# Mutating a minibinder against 2-C-methyl-D-erythritol 2,4-cyclodiphosphate synthase

The target is 2-C-methyl-D-erythritol 2,4-cyclodiphosphate synthase, a bacterial enzyme of isoprenoid precursor synthesis.

Target sequence: MVSVRIGQGFDVHAFDEGDHVMLGGVAIPHSHGLKAHSDGDVALHALSDALLGALALGDIGHHFPDTDPQWRGADSGQLLTAIYSSILDAGWRLGNADLTVICQAPKLAPHILAMRERIAALLQCEQGQVSVKATTTEKLGFTGRKEGIAVQAVVLLESQ

Its site combines helices and loops, and is approached by a 94-residue minibinder.

Starting binder: SAAKERLYAKVVDAILRVFIQATAEKADKLEAALREGAPAAERRYLAEGLEEKYRGSRGFYDYNRDVEYTPDTLRRLRAITRRFFAVMAEYRRQ

Structure prediction before any mutation:
Amino acid sequence: MVSVRIGQGFDVHAFDEGDHVMLGGVAIPHSHGLKAHSDGDVALHALSDALLGALALGDIGHHFPDTDPQWRGADSGQLLTAIYSSILDAGWRLGNADLTVICQAPKLAPHILAMRERIAALLQCEQGQVSVKATTTEKLGFTGRKEGIAVQAVVLLESQ
Amino acid sequence: SAAKERLYAKVVDAILRVFIQATAEKADKLEAALREGAPAAERRYLAEGLEEKYRGSRGFYDYNRDVEYTPDTLRRLRAITRRFFAVMAEYRRQ
């Protein structure tokens, strides 16, 4: 019998100077970048947290001192694949992943397919197992004020 | 449980390897810039990036010191530490 576990991650990055944002492993042109020292991919960070959460291992921030935000500067794709490889070795595999990207701008619709393809490649799964959606907050709050991008990720893991 | 503790240690070990690799990639870039005589501003930018990545690797390890890391990961940490100081010393000489 297949056991299942769900996990959820939520992450936010503020806008900073730059000419693109990294989301889901895809560079998306924008008048701003995201505040980060390497790639700052908030979508891959939320996804990593969702994977950890599914097995009750906390989140990425749990492994750092509260006063040290430098973990956000790690290569997000490499971090994701390292976490997922450990999960595979423990006898779990991805059933599906569902991400919601919340921002007023940039427009994400043209980039959704590329993000799904990239995430599926990183998680060694089929594109049909990865959903990425975009929404605004109707100009309300920090996302509506264009202060940053928030991402919620949900994953299902299946036992082998 | 013991199984969950082993998985936790495995995940933490894997994460540290990611930080070590990120530090190595930054060291590669700074070393190349030093060999090629890159402009001072570029060299300074790359040095700041390497220092940040090394601090990240070291900070992660120090925070999770009680984890049972694999011998290979610990060897990699020692190697990147030696490399960090060597590359930064060369940067400061130029």
């Amino acid at each position: 019998m297949v056991s299942v576990r769900i996990g959820q991650g939520f992450d936010v990055h503020a806008f900073d100077e730059g000419d693109h944002v990294m989301l889901g492993g895809v560079a998306i042109p924008h008048s701003h970048g995201l505040k980060a020292h390497s790639d700052g991919d908030v979508a891959l960070h939320a996804l990593s947290d969702a994977l950890l959460g599914a097995l009750a291992l906390g989140d990425i921030g749990h492994h750092f001192p509260d006063t040290d935000p430098q973990w956000r500067g790690a290569d997000s794709g490499q971090l994701l694949t390292a976490i997922y490889s450990s999960i595979l070795d423990a006898g779990w595999r991805l059933g599906n992943a569902d991400l919601t990207v919340i921002c007023q701008a940039p427009k994400l619709a043209p980039h959704i397919l590329a993000m799904r393809e990239r995430i599926a490649a990183l998680l060694q799964c089929e594109q049909g197992q990865v959903s990425v959606k975009a929404t605004t907050t109707e100009k309300l709050g920090f996302t509506g004020r264009k202060e940053g991008i928030a991402v919620q990720a949900v994953v299902l893991l299946e036992s082998q | 449980s013991a199984a969950k503790e082993r998985l936790y240690a495995k995940v933490v070990d894997a994460i540290l390897r990611v930080f070590i690799q990120a530090t190595a990639e930054k060291a590669d870039k700074l070393e190349a810039a030093l060999r090629e005589g890159a402009p001072a501003a570029e060299r300074r930018y790359l040095a700041e990036g390497l220092e940040e990545k090394y601090r990240g690797s070291r900070g992660f390890y120090d925070y999770n010191r009680d984890v049972e890391y694999t011998p290979d990961t610990l060897r990699r940490l020692r190697a990147i530490t030696r490399r960090f100081f060597a590359v930064m010393a060369e940067y400061r000489r130029q």

The target's helices supply Leu55, Leu57, Ile60, Gln78, Leu79 and Ile83, while its loops supply His37, His63, Phe64 and Trp71 through Asp75. All structures and outcomes here are computed, not measured. Each step mutates the incumbent, the best binder so far.

## Step 1

Problem: What does p.Ala22Asn do in helix 1?

Solution: It ranks better and is carried forward. Alanine has no steady partner, whereas asparagine lies against target Ala74 and Asp75, hydrogen bonding to the Asp75 backbone and Gln78. These bonds may help, although the pose also shifts, bringing binder Tyr8, Val11 and Val12 onto target Ile60.

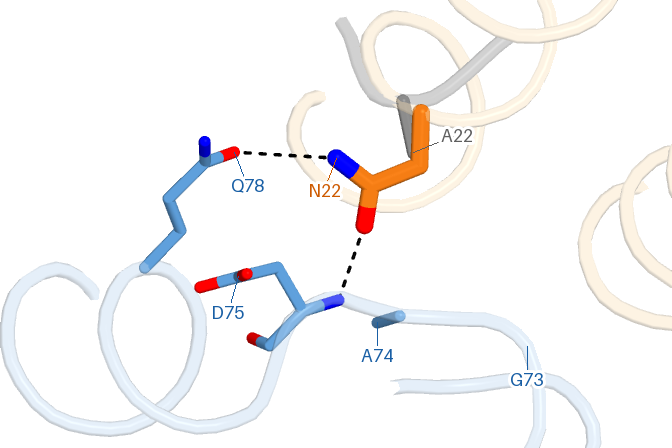
Mutation p.Ala22Asn, old side chain gray and new orange, with target Gly73, Ala74, Asp75 and Gln78 in blue. Each close-up shows one of several predicted models, with close polar atoms joined by dashes; the discussion ignores those that don't recur across predictions.

## Step 2

Problem: How do p.Tyr8Glu and p.Phe19Lys fare together?

Solution: They score far below the incumbent, with no reliable pose. Binder Tyr8 normally covers target Leu57 and Ile60, and binder Phe19 meets the loop around target Trp71. Charged groups probably replace this packing poorly.

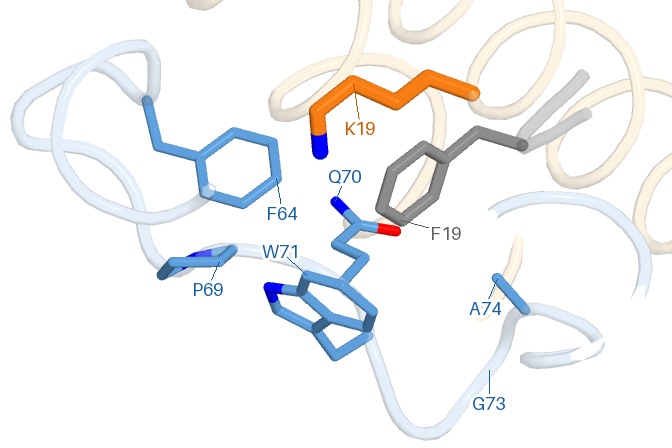
Mutation p.Phe19Lys with target Phe64, Gln70, Trp71 and Ala74.

## Step 3

Problem: What follows from p.Lys4His with p.Phe19Gln?

Solution: The pair outperforms the incumbent in silico and is kept. Lysine only grazes the target, while histidine rests on target Leu57 and hydrogen bonds to the Leu55 and Ala56 backbones. Glutamine trades phenylalanine's loop packing for a hydrogen bond to target Trp71's backbone. Either mutation could be responsible.

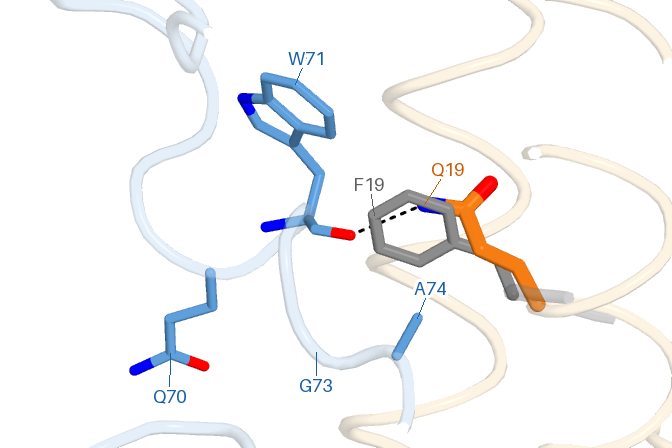
Mutation p.Phe19Gln with target Gln70, Trp71, Gly73 and Ala74.

## Step 4

Problem: How does p.Val18Ala compare?

Solution: It ranks worse. Valine in helix 1 sits against target Gln78, which the shorter alanine scarcely reaches. Binder Asn22 also loses its bond to target Asp75's backbone, and new contacts elsewhere apparently fail to compensate.

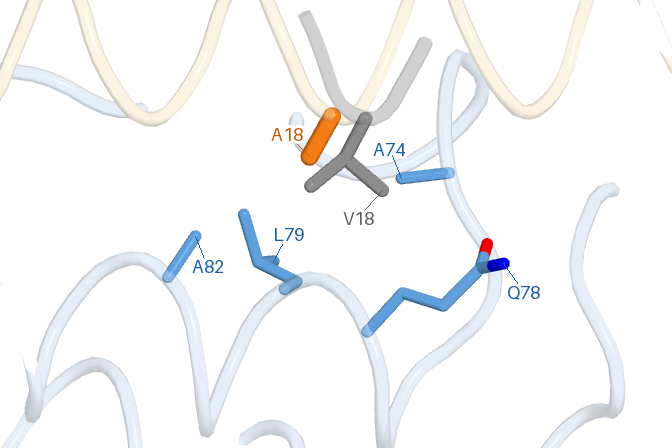
Mutation p.Val18Ala with target Ala74, Gln78, Leu79 and Ala82.

## Step 5

Problem: What about combining p.Val18Ala, p.Gln19Phe, p.Lys53Ala and p.Tyr63Asn?

Solution: This variant is expected to be a stronger binder, and all four mutations stay. Binder Ala18 now meets target Leu79, and Phe19 exchanges glutamine's hydrogen bond for contact with target Ala74. In helix 2, Ala53 gives up backbone bonds to target His37 and Gly73, while Asn63 touches target Pro65 as well as Phe64. No single mutation earns the credit, and p.Val18Ala, unfavorable alone, may be offset by the others.

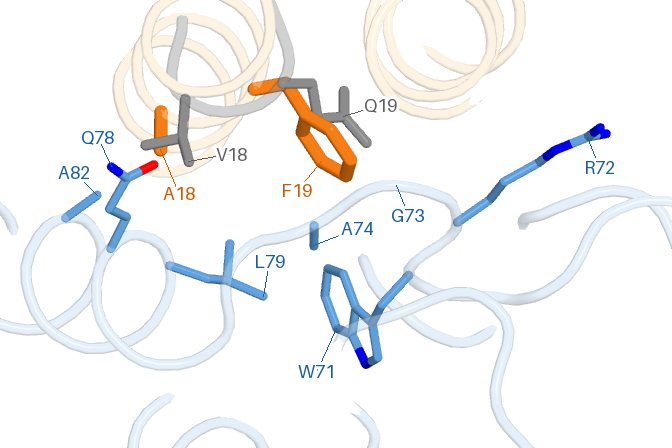
Mutations p.Gln19Phe and p.Val18Ala with target Trp71, Ala74, Gln78 and Leu79.

## Step 6

Problem: What does p.Glu52Tyr do in helix 2?

Solution: It underperforms in silico. Glutamate forms a salt bridge with target Arg72, which neutral tyrosine merely brushes. Losing the charge pair is the likely cost.

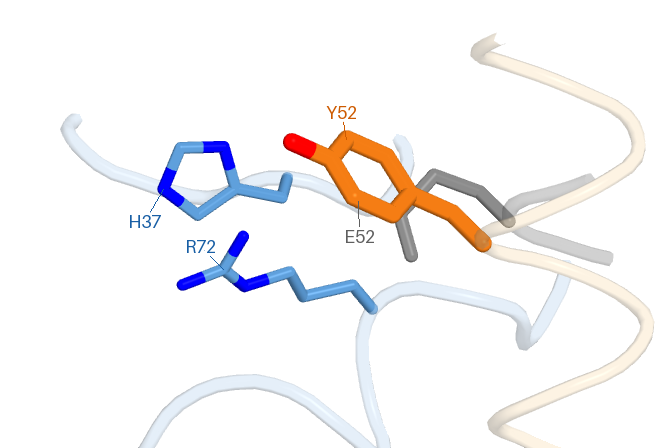
Mutation p.Glu52Tyr with target His37 and Arg72.

## Step 7

Problem: Where does p.Asn22Arg rank?

Solution: It scores below the incumbent. Arginine gains a salt bridge with target Asp75 but loses asparagine's current hydrogen bond to target Gly73's backbone. A short amide seems to suit this loop better.

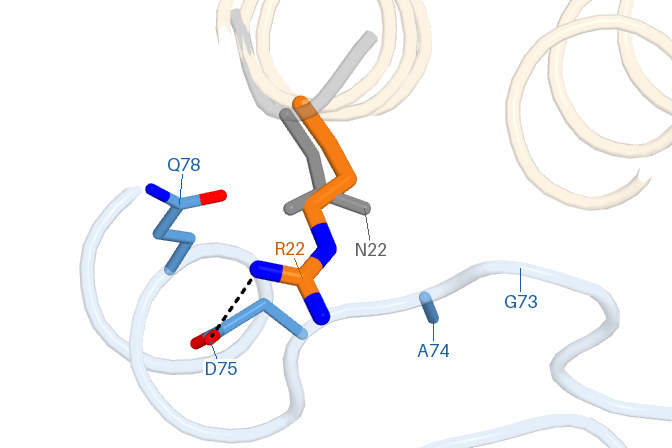
Mutation p.Asn22Arg with target Gly73, Asp75 and Gln78.

## Step 8

Problem: How does p.Phe60Tyr fare in helix 2?

Solution: It ranks about the same, so the incumbent stays. The ring moves from target Phe64 to Trp71, while contacts elsewhere come and go, perhaps balancing out.

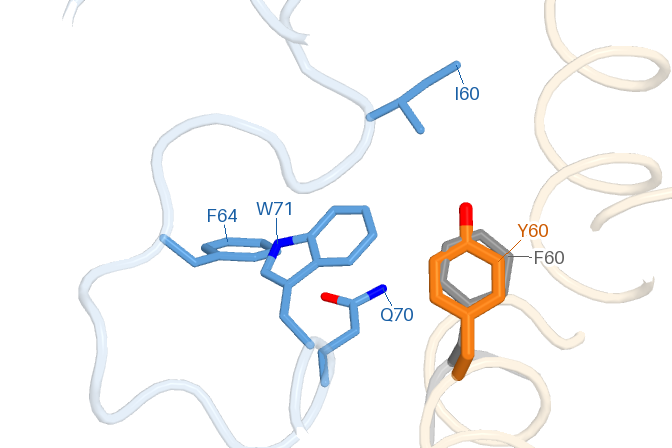
Mutation p.Phe60Tyr with target Ile60, Phe64, Gln70 and Trp71.

## Step 9

Problem: What happens with p.Leu7Phe and p.Tyr8Asn?

Solution: The pair ranks far worse, and its placement is uncertain. In the incumbent, Leu7 fits against target Leu55, Leu57 and Ala90, with binder Tyr8 also on Leu57. A bulkier ring beside a small polar residue may mismatch this hydrophobic patch.

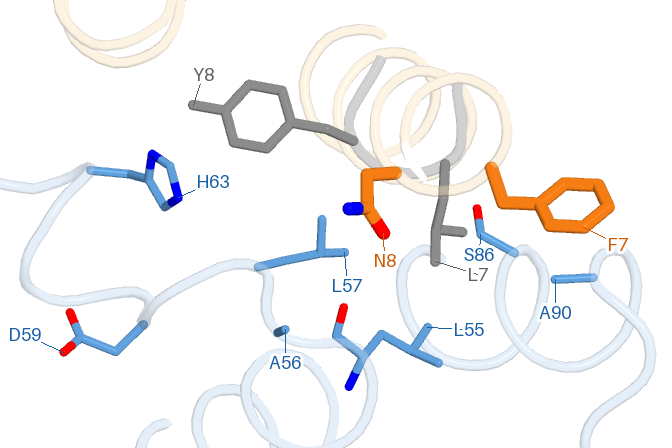
Mutations p.Leu7Phe and p.Tyr8Asn with target Leu55, Leu57 and Ala90.

## Step 10

Problem: What does p.Ala14Leu do in helix 1?

Solution: The variant is expected to be a far weaker binder. Alanine nestles against target Ala82, whereas leucine only skims Ala82, Ser85 and Ser86. Binder Val11 also leaves target Leu57, suggesting that the extra bulk keeps the helix from seating closely.

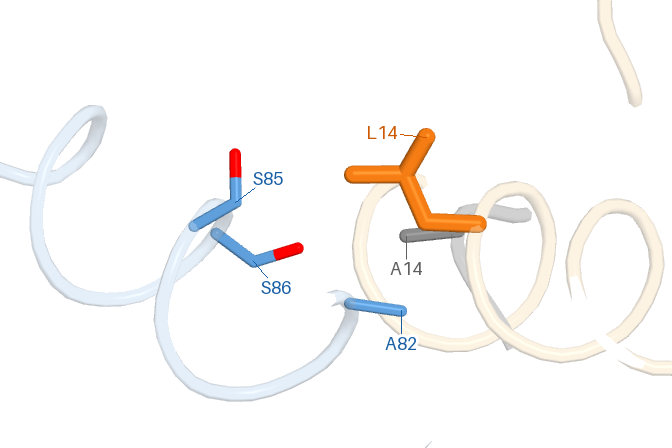
Mutation p.Ala14Leu with target Ala82, Ser85 and Ser86.

## Step 11

Problem: How does p.Tyr69Phe, in a binder loop, compare?

Solution: It scores above the incumbent and is retained. Neither ring steadily touches the target, so direct contacts do not explain this. The effect may be indirect: binder Ile15 and Phe19 gain contact with target Trp71, and binder Glu52 with target His37.

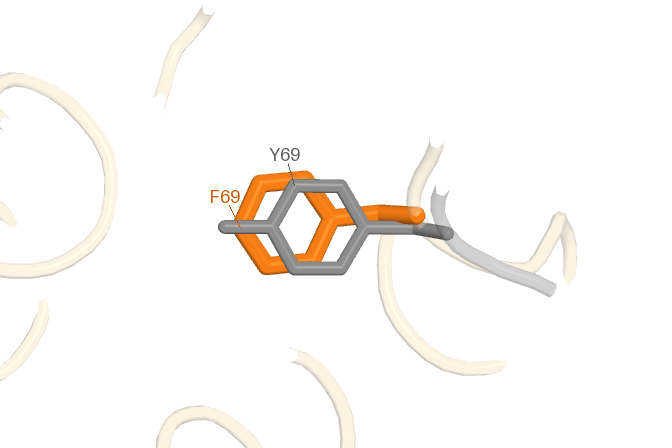
Mutation p.Tyr69Phe, with no target residue near enough to draw.

## Step 12

Problem: What follows from p.Val11Glu in helix 1?

Solution: It underperforms greatly in silico, leaving no dependable pose. Valine contacts target Leu57 and Ile60, where glutamate would probably bury an unpaired charge.

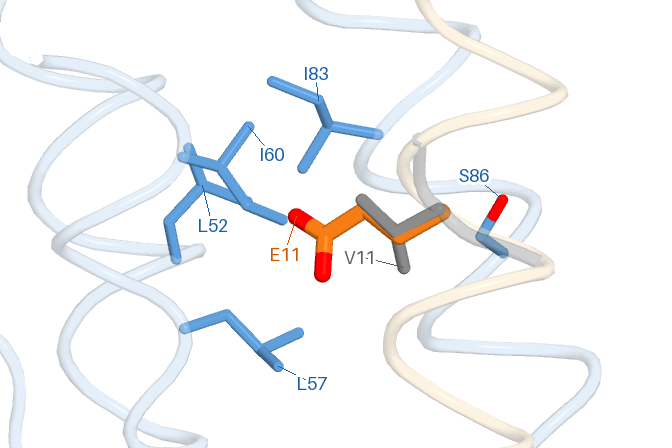
Mutation p.Val11Glu, laid onto the earlier pose, with target Leu52, Leu57, Ile60 and Ile83.

## Step 13

Problem: How does p.Phe60Tyr fare on the present incumbent?

Solution: It ranks far worse. Phenylalanine now rests on target Ile60, while tyrosine meets target His63 and Phe64, hydrogen bonding to the former. Binder Tyr8, Val11 and Val12 also lose target Ile60. That may explain the contrast with step 8, where the same mutation is neutral.

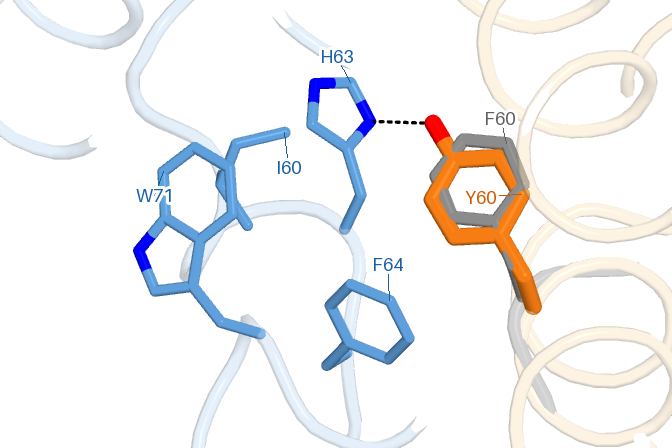
Mutation p.Phe60Tyr with target Ile60, His63, Phe64 and Trp71.

## Step 14

Problem: What do p.Gly49Asn and p.Ala53Thr do in helix 2?

Solution: Together they score below the incumbent. Before and after, position 49 has no steady partner and position 53 only grazes target Gly73. The cost may arise elsewhere, as binder Phe60 slips from target Ile60 to Trp71.

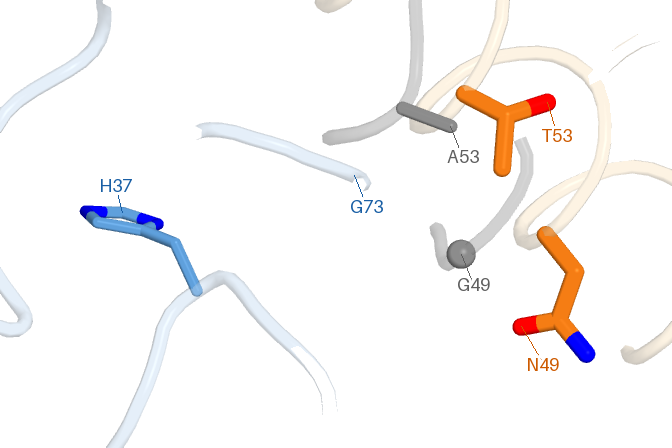
Mutations p.Ala53Thr and p.Gly49Asn with target His37 and Gly73.

## Step 15

Problem: Where does p.Phe19Tyr rank?

Solution: It ranks worse. The ring keeps target Gly73 and Ala74 but exchanges Trp71 for Phe64 and Leu79. Binder Tyr8 and Val11 lose target Ile60, so accommodating the hydroxyl may displace helix 1.

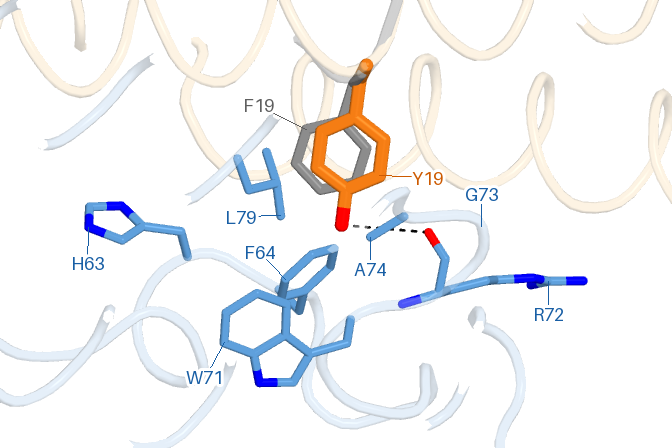
Mutation p.Phe19Tyr with target Phe64, Trp71, Ala74 and Leu79.

## Step 16

Problem: What about p.His4Val, p.Tyr8Thr, p.Gln21Thr and p.Tyr45Thr together?

Solution: The result is expected to be a far weaker binder. Valine loses histidine's packing and backbone bond at target Ala56. Binder Thr8 hardly reaches target Leu57 and no longer meets Ile60. Positions 21 and 45 make little or no contact either way, so the first two mutations are likelier causes, though neither is isolated.

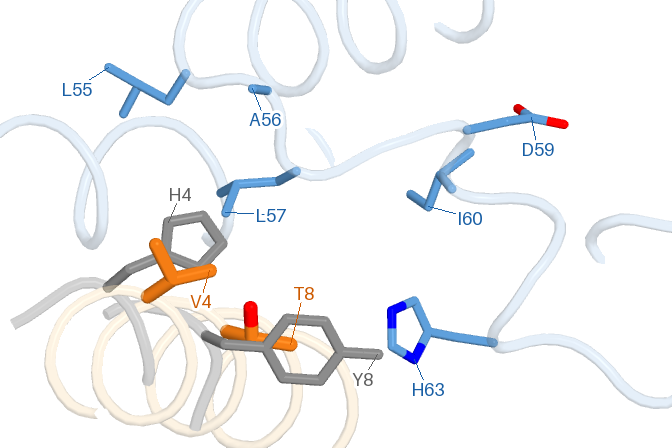
Mutations p.Tyr8Thr and p.His4Val with target Ala56, Leu57, Ile60 and His63.

## Step 17

Problem: How does p.Phe60Trp compare?

Solution: It underperforms in silico. Tryptophan retains target Ile60 and adds Gln70 and Trp71, but binder Val11 loses target Leu57. The larger ring may gain its contacts at the expense of helix 1.

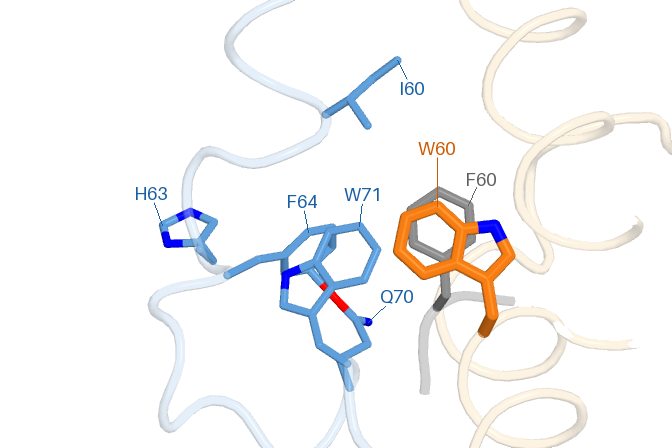
Mutation p.Phe60Trp with target Ile60, Gln70 and Trp71.

## Step 18

Problem: What happens with p.Leu7Thr, p.Tyr8Arg, p.Tyr45Gln and p.Glu48His?

Solution: The combination scores far below the incumbent. Binder Thr7 keeps target Ala90 but loses Leu55 and Leu57, while binder Arg8 keeps target Leu57 but loses Ile60. Positions 45 and 48 still lack steady contacts, so thinner hydrophobic packing is a plausible cause.

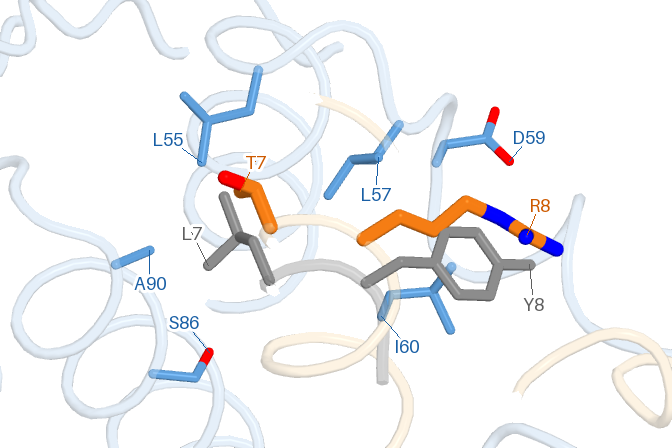
Mutations p.Leu7Thr and p.Tyr8Arg with target Leu55, Leu57, Ile60 and Ala90.

## What does this target want?

The best design, from step 11, ranks far better than the start and has a confidently predicted interface. It carries p.Lys4His, p.Val18Ala, p.Ala22Asn, p.Lys53Ala, p.Tyr63Asn and p.Tyr69Phe.

Final binder: SAAHERLYAKVVDAILRAFIQNTAEKADKLEAALREGAPAAERRYLAEGLEEAYRGSRGFYDNNRDVEFTPDTLRRLRAITRRFFAVMAEYRRQ

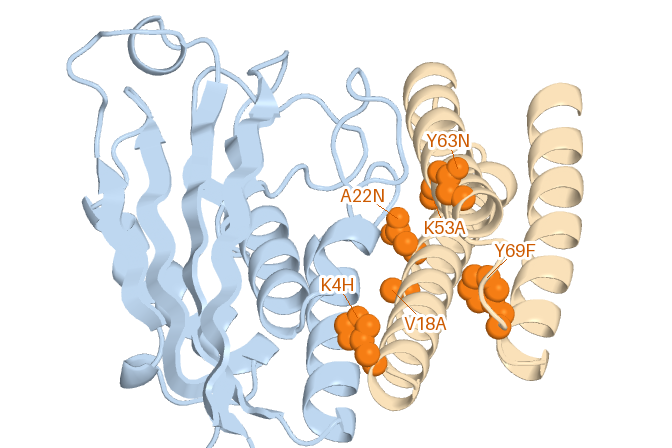
The final complex, target pale blue and binder pale orange, with side chains that differ from the start as orange spheres.

The predictions favor a hydrophobic face on helix 1, with binder Leu7, Tyr8, Val11 and Val12 covering target Leu55, Leu57 and Ile60, and binder Ile15 reaching target Trp71, Leu79 and Ile83. Flanking that face, binder His4 and Asn22 offer hydrogen bonds to the target's backbone.

They also favor a small residue at binder position 14, glutamate at 52 opposite target Arg72, and phenylalanine at 19, 60 and, away from the interface, 69. They argue against charge at 11, bulk at 14, arginine at 22, and tyrosine at 19 or tyrosine or tryptophan at 60 in this design. Polar replacements for binder Tyr8 also look unfavorable, although they appear only alongside other mutations.